Client: What chemical problem does this site on thioredoxin pose for an antibody Fv? These are the starting sequences.

Target: MSEDITSVDDQSFNSEVISCKGFVLVDFWAEWCRPCKSLMPYIEQLARDKKGKVKVCKFNVDGETDVPSKYGIQSIPTLIIFQDGKEIARKVGIINDLSSWVNNKIS

Starting design: VH: QVELVQSGAEVKKPGESLKISCKGSGYNFTVLIIGWVRQAPGKGLEWMGIIHIRFSFIRYSPSFQGQVTISADKSISTAYLQWSSLKASDTAMYYCATNVGKHSGLFYWGQGTLVTVSS VL: DIALTQPASVSGSPGQSITISCTGTSSLMGDDGTISWYQQHPGKAPKLMIYDVSNRPSGVSNRFSGSKSGNTASLTISGLQAEDEADYYCSSYIKSEMITVFGGGTKLTVL

Structure prediction before any mutation:
């Protein structure tokens, strides 16, 4: 697991994402989701490139109920960008040019 | 405490279609992974496939890929197993069963649906 | 190829302990695969006895225990009783693929 990506679950989501000042990107994924795993190297690169500017988290949806229900996660991968605990953007499914999308949302 | 209730026994002829059901209650249906298990008379258990309800993700056993269709209707908390053209070799007991979350075991089983296919 | 191997039958006397083995490939028995055991009496649906190699669901007697060593999982039934006479199946759940494989089953006879 990359030191630049924080794993979160139903119990830690509020403290790691909602209470975090600034930008947080959350990657909703699962072990059985091949597109999610194909996206992960790009998430890891983004976390390195935006260190200090965007906190990058990943949320494994298997066995979790509260956060996926609250944010209406019905397909994966899903990326959500939070600013000061408020959702400001999301991308569902196949994600082309992740870096450009994030840059556009945080500028 | 999950309860899985399956549709009743079926007597069919070769070539006929069939759709059997597994209705869940007592739990949030969208968090379930519903599996289908076949047991031919006097034989062991065979895993046919699953559907992850929340994500509509379906995985089939290689032995059953293309042989059956697994589906669900979230609005009525029901999963389905379907044949377009039954064969005599489809005669078996069919169970639905579920594991909840990340636990590996099939904690809850339906009562079974006996399907008999004969002329 | 992808199979879990169990003995076809085992037997024991009341009060004794017996062990049922379940052997598979490293992909079935390794870190990605998680072993469960099921009991099935005639005419009944299977019942989960052991999950995640060694855990008992609520309501399952502590006479039932599970373990794994190398590519072999074991179900041990101590203090054998007449009602333990049933068919027993092991299974492996492959987490990354969401695939389940059942063993061929073992008929336990209590003599």
């Amino acid at each position: 697991m990359s030191e630049d990506i924080t794993s979160v679950d139903d119990q830690s989501f509020n403290s790691e994402v909602i209470s975090c000042k600034g930008f947080v990107l959350v990657d909703f994924w699962a072990e059985w989701c091949r597109p999610c795993k194909s996206l992960m190297p790009y998430i890891e690169q983004l976390a390195r490139d935006k260190k200090g500017k965007v906190k990058v988290c990943k949320f494994n949806v298997d066995g979790e109920t509260d956060v996926p229900s609250k944010y209406g996660i019905q397909s994966i991968p899903t990326l959500i960008i939070f600013q000061d605990g408020k959702e400001i953007a999301r991308k569902v499914g196949i994600i082309n040019d992740l870096s450009s999308w994030v840059n556009n949302k945080i500028s | 405490q999950v309860e899985l209730v399956q549709s009743g026994a079926e007597v069919k002829k070769p070539g006929e279609s069939l759709k059997i059901s597994c209705k869940g209650s007592g739990y949030n249906f969208t968090v379930l992974i519903i599996g289908w298990v076949r047991q031919a008379p006097g034989k062991g258990l065979e895993w046919m496939g699953i559907i992850h309800i929340r994500f509509s993700f379906i995985r089939y056993s290689p032995s059953f890929q293309g042989q059956v269709t697994i589906s669900a209707d979230k609005s009525i908390s029901t999963a389905y197993l379907q044949w377009s053209s039954l064969k005599a070799s489809d005669t078996a007991m069919y169970y639905c069963a579920t594991n909840v979350g990340k636990h590996s075991g099939l904690f809850y089983w339906g009562q079974g649906t006996l399907v008999t296919v004969s002329s | 190829d992808i199979a879990l191997t169990q003995p076809a039958s085992v037997s024991g006397s009341p009060g004794q302990s017996i062990t049922i083995s379940c052997t598979g490939t490293s992909s079935l028995m390794g870190d990605d695969g998680t072993i469960s055991w099921y009991q099935q009496h005639p005419g009944k649906a299977p019942k989960l006895m052991i999950y995640d190699v060694s855990n008992r669901p609520s309501g399952v007697s502590n006479r039932f225990s599970g373990s794994k060593s190398g590519n072999t999982a074991s179900l041990t039934i101590s203090g054998l009783q007449a009602e333990d006479e049933a068919d027993y199946y092991c299974s492996s759940y492959i987490k990354s693929e969401m695939i389940t494989v059942f063993g061929g089953g073992t008929k336990l006879t209590v003599l």

Consultant: The binder has to cover a tryptophan and several aliphatic side chains while accommodating the polar groups among them. Target W32, V61, I73 and I76 lie in loops, as do the acidic E31 and E64, while T65, P68 and S69 are helical. Numbering is sequential along each chain. Every structure and outcome here is computed rather than measured, with effects judged by comparing modelled interfaces.

Client: Tell me whether VH R54K affects binding.

Consultant: It seems to: predicted binding weakens. This CDR-H2 arginine rests against target P68, and with lysine the complex cannot be placed reliably. Positive charge alone is apparently insufficient, so the starting sequence remains the working design.

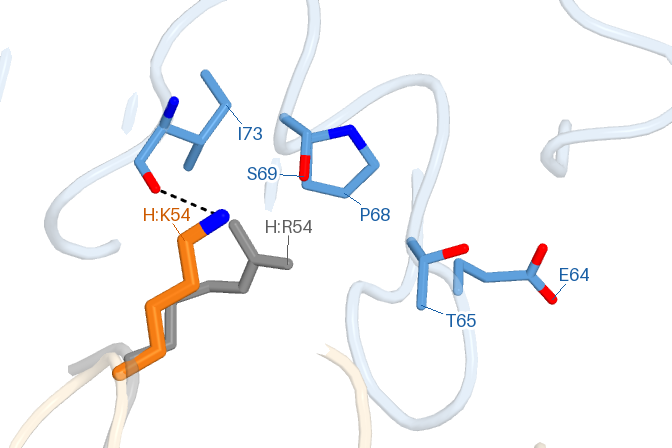
VH R54K near target T65, P68 and S69, with the old side chain gray, the new one orange and target residues blue. Each close-up shows one of several predicted models, with close polar atoms joined by dashes; the discussion ignores those that don't recur across predictions.

Client: Does VH F57L sacrifice binding strength?

Consultant: No, predicted strength improves. Both side chains touch target W32 from CDR-H2, but VH R59 no longer sits close to target R34. Relief of that like-charge repulsion may explain the gain. F57L enters the working design.

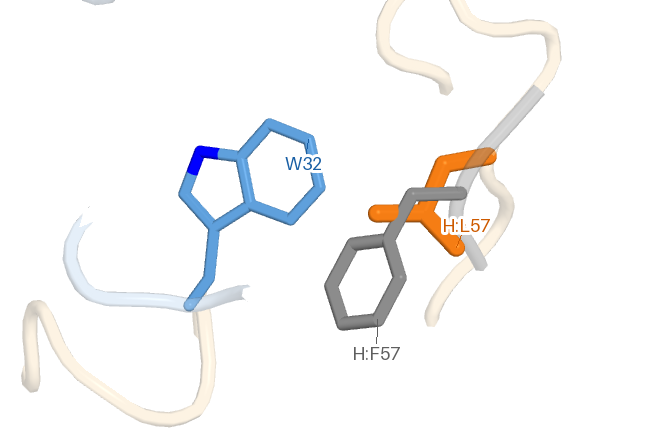
VH F57L beside target W32.

Client: Characterise the effect of VH F55Y.

Consultant: Unfavourable: modelled binding suffers. This CDR-H2 phenylalanine nestles among target W32, V61, I73, Q74, S75 and I76. Tyrosine adds only a hydroxyl, but the variant has no dependable pose to explain the loss. The working design is unchanged.

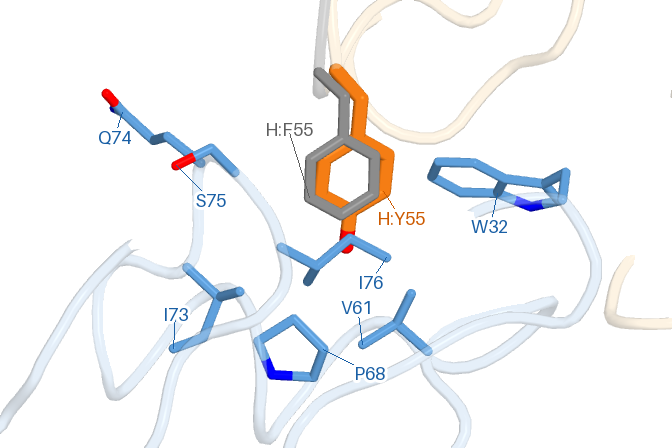
VH F55Y among target W32, V61 and I73 to I76.

Client: Does VH H52K/F55Y/S104Y affect binding?

Consultant: It seems to: predicted binding weakens sharply, and the variant is set aside. Beforehand, H52 in CDR-H2 touches target W32, F55 occupies its hydrophobic patch, and S104 in CDR-H3 has no lasting contact. Afterwards the binding geometry is uncertain, and the blame cannot be apportioned.

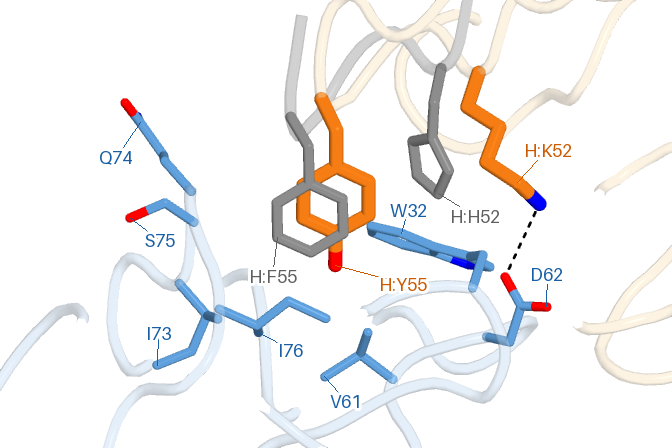
VH F55Y and H52K with target W32, V61, D62 and I73 to I76.

Client: Does VH R54E/F55W with VL M98I sacrifice strength?

Consultant: Yes, a great deal of predicted strength, so none is kept. In the working design, VH R54 touches target P68 and hydrogen-bonds to S69, while VH F55 and VL M98, in CDR-L3, both meet target W32. The variant yields no trustworthy arrangement. Charge reversal, a larger ring and a branched side chain could each contribute.

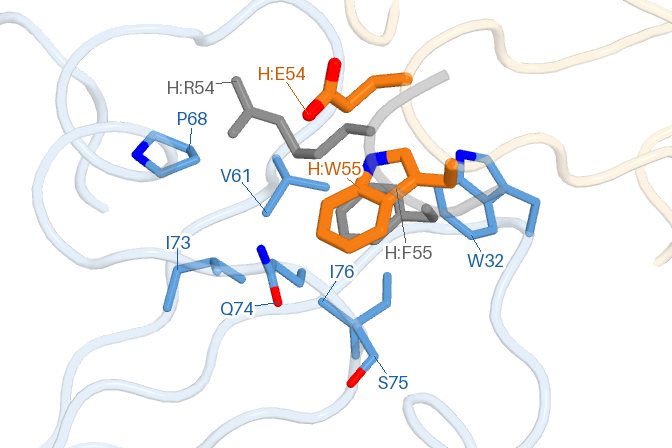
VH F55W and R54E with target W32, V61, P68 and I73 to I76.

Client: Characterise the effect of VH V31D/F55Y/L57F.

Consultant: Favourable: predicted binding improves, and this becomes the working design. D31 in CDR-H1 lies against target T65 as valine did, Y55 keeps phenylalanine's partners, and the restored F57 still meets target W32. VH R54 trades its hydrogen bond to target S69 for packing, VH H52 leaves target W32, and VL E97 loses its salt bridge to target R34. These contacts don't explain the gain, but tyrosine's effect may depend on its neighbours.

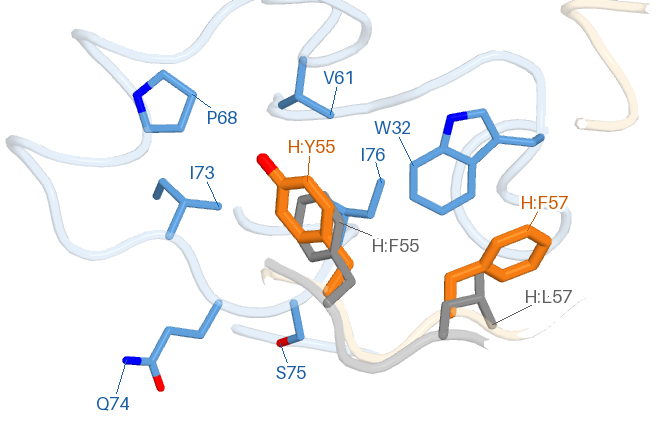
VH F55Y and L57F with target W32, V61 and I73 to I76.

Client: Tell me whether VH Y55V affects binding.

Consultant: It seems to: computed binding weakens. Valine retains target W32, Q74, S75 and I76 but loses V61 and I73, probably because it lacks the ring's reach. VH H52 regains target W32 and VH R54 hydrogen-bonds to the backbone of target P68, without making up the difference. Y55 stays.

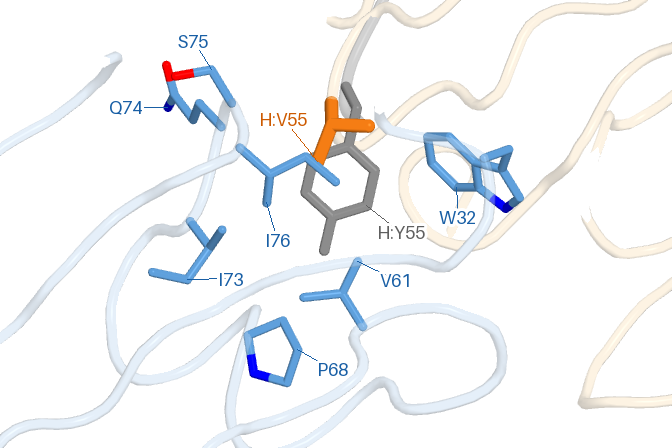
VH Y55V among target W32, V61 and I73 to I76.

Client: Does VH F57L sacrifice strength in this background?

Consultant: Yes, predicted strength falls, so F57 is retained. Leucine still touches target W32, but VH Y55 loses target I76. A mutation that helped earlier now hurts, perhaps because position 57 influences how the nearby ring sits.

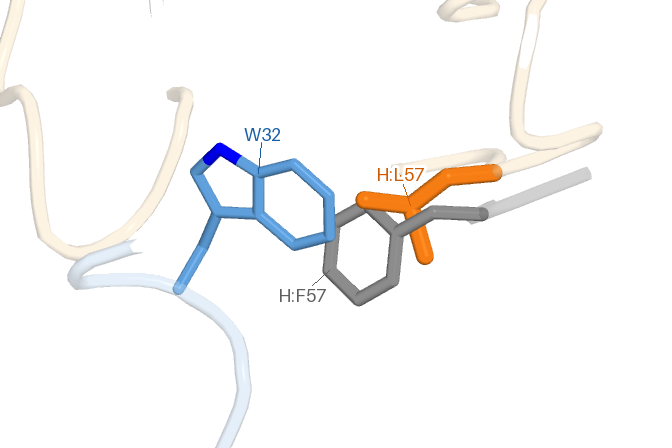
VH F57L next to target W32.

Client: How would you characterise VH F57E?

Consultant: Favourable: modelled binding improves. Glutamate also lies against target W32, VH H52 returns to that tryptophan, and VH R59 gains a hydrogen bond to its backbone. Plausibly, glutamate's methylenes supply the packing while its carboxylate helps position the arginine. E57 joins D31 and Y55 in the working design.

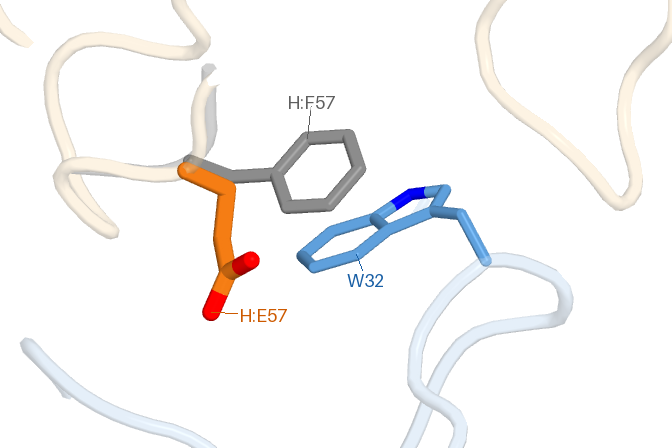
VH F57E beside target W32.

Client: Tell me whether VH H52K alone affects binding.

Consultant: It seems to: binding is predicted to weaken, so H52 stays. Lysine keeps the contact with target W32 and adds a salt bridge to target D62, but VH Y55 loses target S75. The new charge pair may not repay the cost of shedding water and replacing histidine's flat ring.

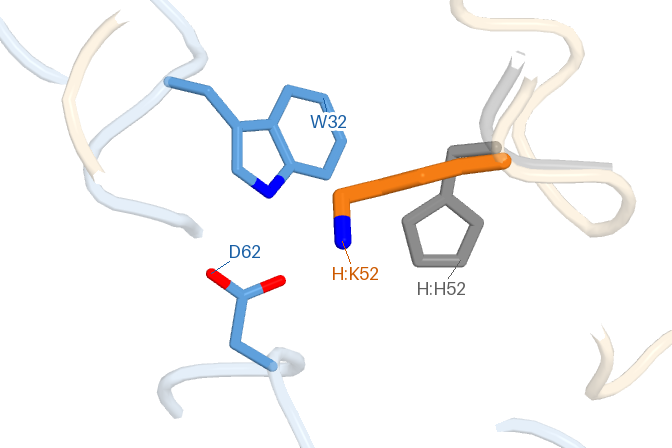
VH H52K with target W32 and D62.

Client: Does VL M98A sacrifice binding strength?

Consultant: Yes, strength is expected to drop. Both residues touch target W32, but alanine's methyl group presumably covers less of the indole than methionine's long, flexible side chain. M98 is kept.

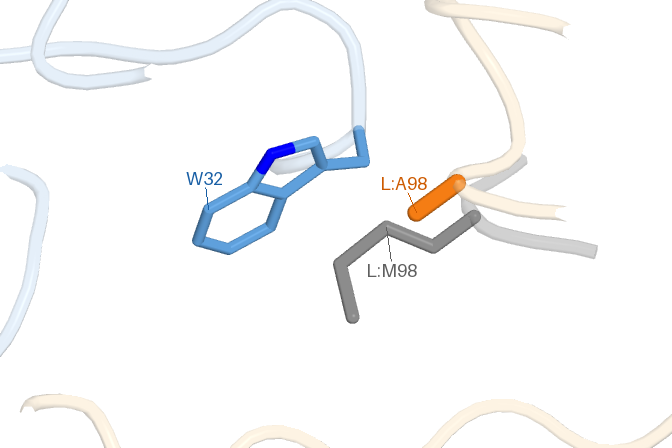
VL M98A beside target W32.

Client: Characterise the effect of VH D31N.

Consultant: Neutral: predicted binding is essentially unaltered. Asparagine sits against target T65 just as the similarly shaped aspartate does, suggesting that the negative charge matters little here. The working design keeps D31.

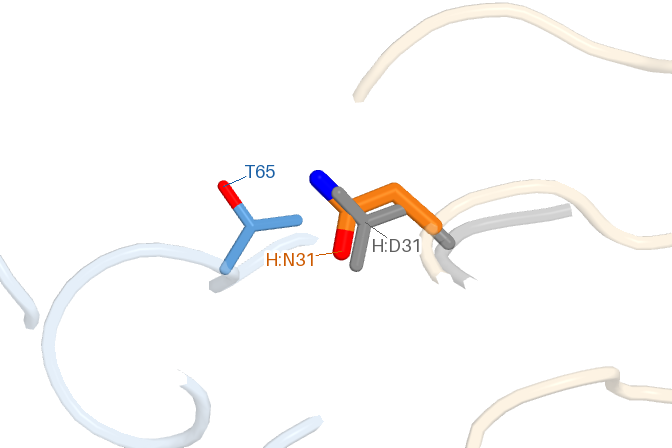
VH D31N beside target T65.

Client: Does VH R59I change how the binder binds?

Consultant: It seems to: modelled binding weakens greatly. Arginine hydrogen-bonds to the backbone of target W32, whereas isoleucine has no side-chain donor and makes no persistent contact. VH Y55 also loses target I76, so R59 may help seat the whole loop. It stays.

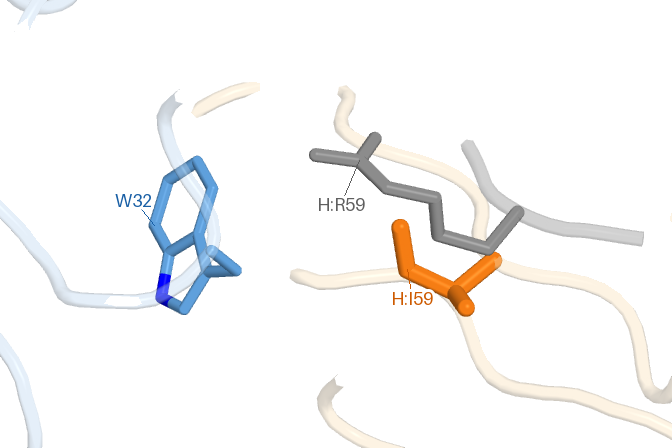
VH R59I near target W32.

Client: Does VH R54T sacrifice strength?

Consultant: Yes, predicted strength is lost. Arginine lies across target P68 and S69, while threonine only grazes target I73 and Q74. Threonine is probably too short, and since lysine also fared worse, the guanidinium group may matter as well as length. R54 remains.

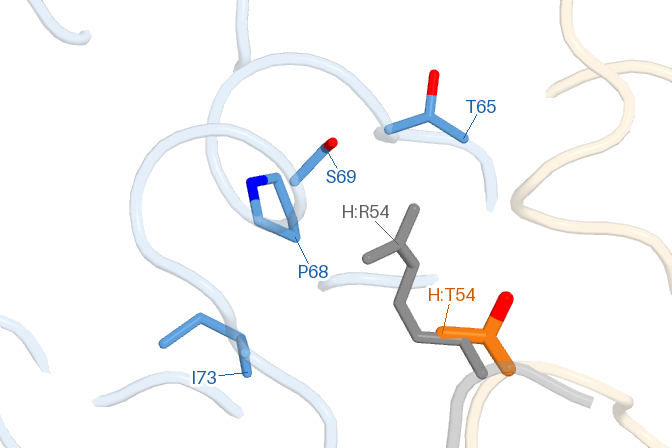
VH R54T with target T65, P68, S69 and I73.

Client: Characterise the effect of VH H52K/E57F/S104Y.

Consultant: Unfavourable: computed binding suffers, and the working design stands. K52 and F57 maintain contact with target W32, K52 pairs with target D62, and Y104, like serine, finds no stable partner. VH R54 gains packing and a backbone hydrogen bond at target I73, but VH R59 loses its bond to target W32. The result fits the single variants at 52 and 57, though it isolates no mutation.

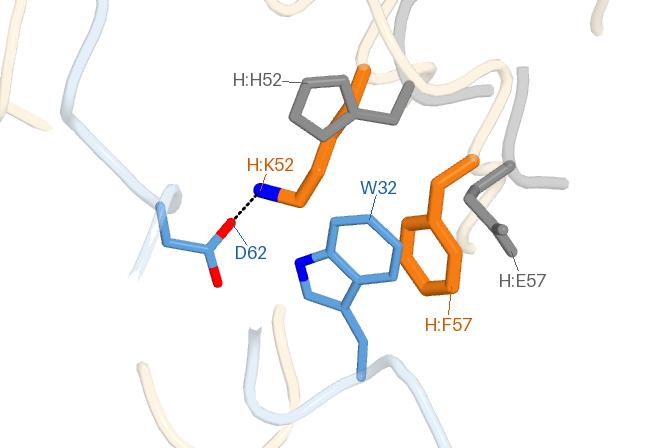
VH H52K and E57F with target W32 and D62.

Client: Tell me whether VL S96Y affects binding.

Consultant: It seems to: predicted binding weakens severely, so serine stays. This CDR-L3 residue just brushes target E31, W32 and K37, and with tyrosine no reliable complex emerges. There is probably too little room for a ring.

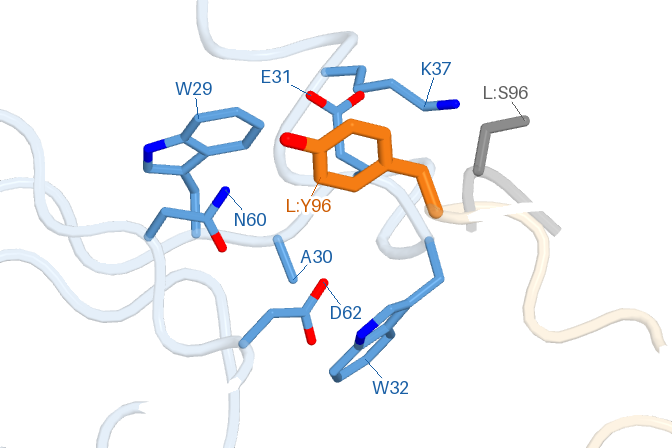
VL S96Y laid onto the working design's pose, near target E31, W32 and K37.

Client: Which design ranks highest overall?

Consultant: The one carrying VH V31D/F55Y/F57E. It is predicted to bind far better than the start, with moderate confidence in the modelled interface.

Final design: VH: QVELVQSGAEVKKPGESLKISCKGSGYNFTDLIIGWVRQAPGKGLEWMGIIHIRYSEIRYSPSFQGQVTISADKSISTAYLQWSSLKASDTAMYYCATNVGKHSGLFYWGQGTLVTVSS VL: DIALTQPASVSGSPGQSITISCTGTSSLMGDDGTISWYQQHPGKAPKLMIYDVSNRPSGVSNRFSGSKSGNTASLTISGLQAEDEADYYCSSYIKSEMITVFGGGTKLTVL

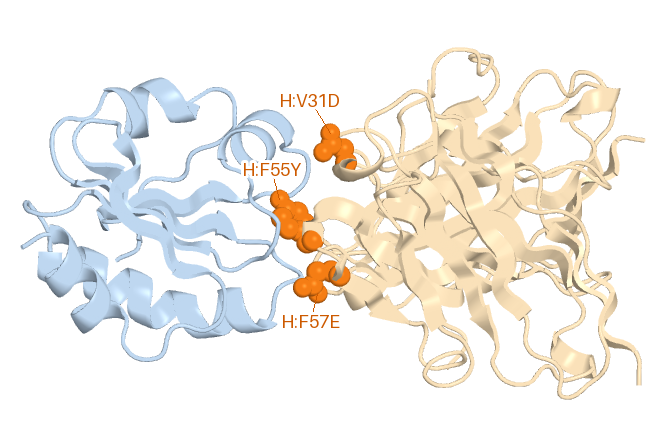
The final complex, with the target pale blue, the binder pale orange and the side chains of VH V31D/F55Y/F57E as orange spheres.

Client: What does this target want from a binder?

Consultant: The predictions favour an interface built mainly on CDR-H2. An aromatic ring at VH 55, tyrosine in the best design, spans target W32, V61 and I73 to I76. Target W32 is also surrounded by histidine at VH 52, glutamate at VH 57 and methionine at VL 98, with arginine at VH 59 bonding to its backbone. Arginine at VH 54 covers target P68 and S69, and either aspartate or asparagine at VH 31 suits target T65. VH K102 forms a salt bridge with target E64, although no variant tests it.

The predictions argue against shortening VH 55 or VL 98, replacing either of those arginines, putting lysine at VH 52 or adding a bulky ring at VL 96. They also favour judging VH 55 and 57 together, since a residue that helps in one background can hurt in another.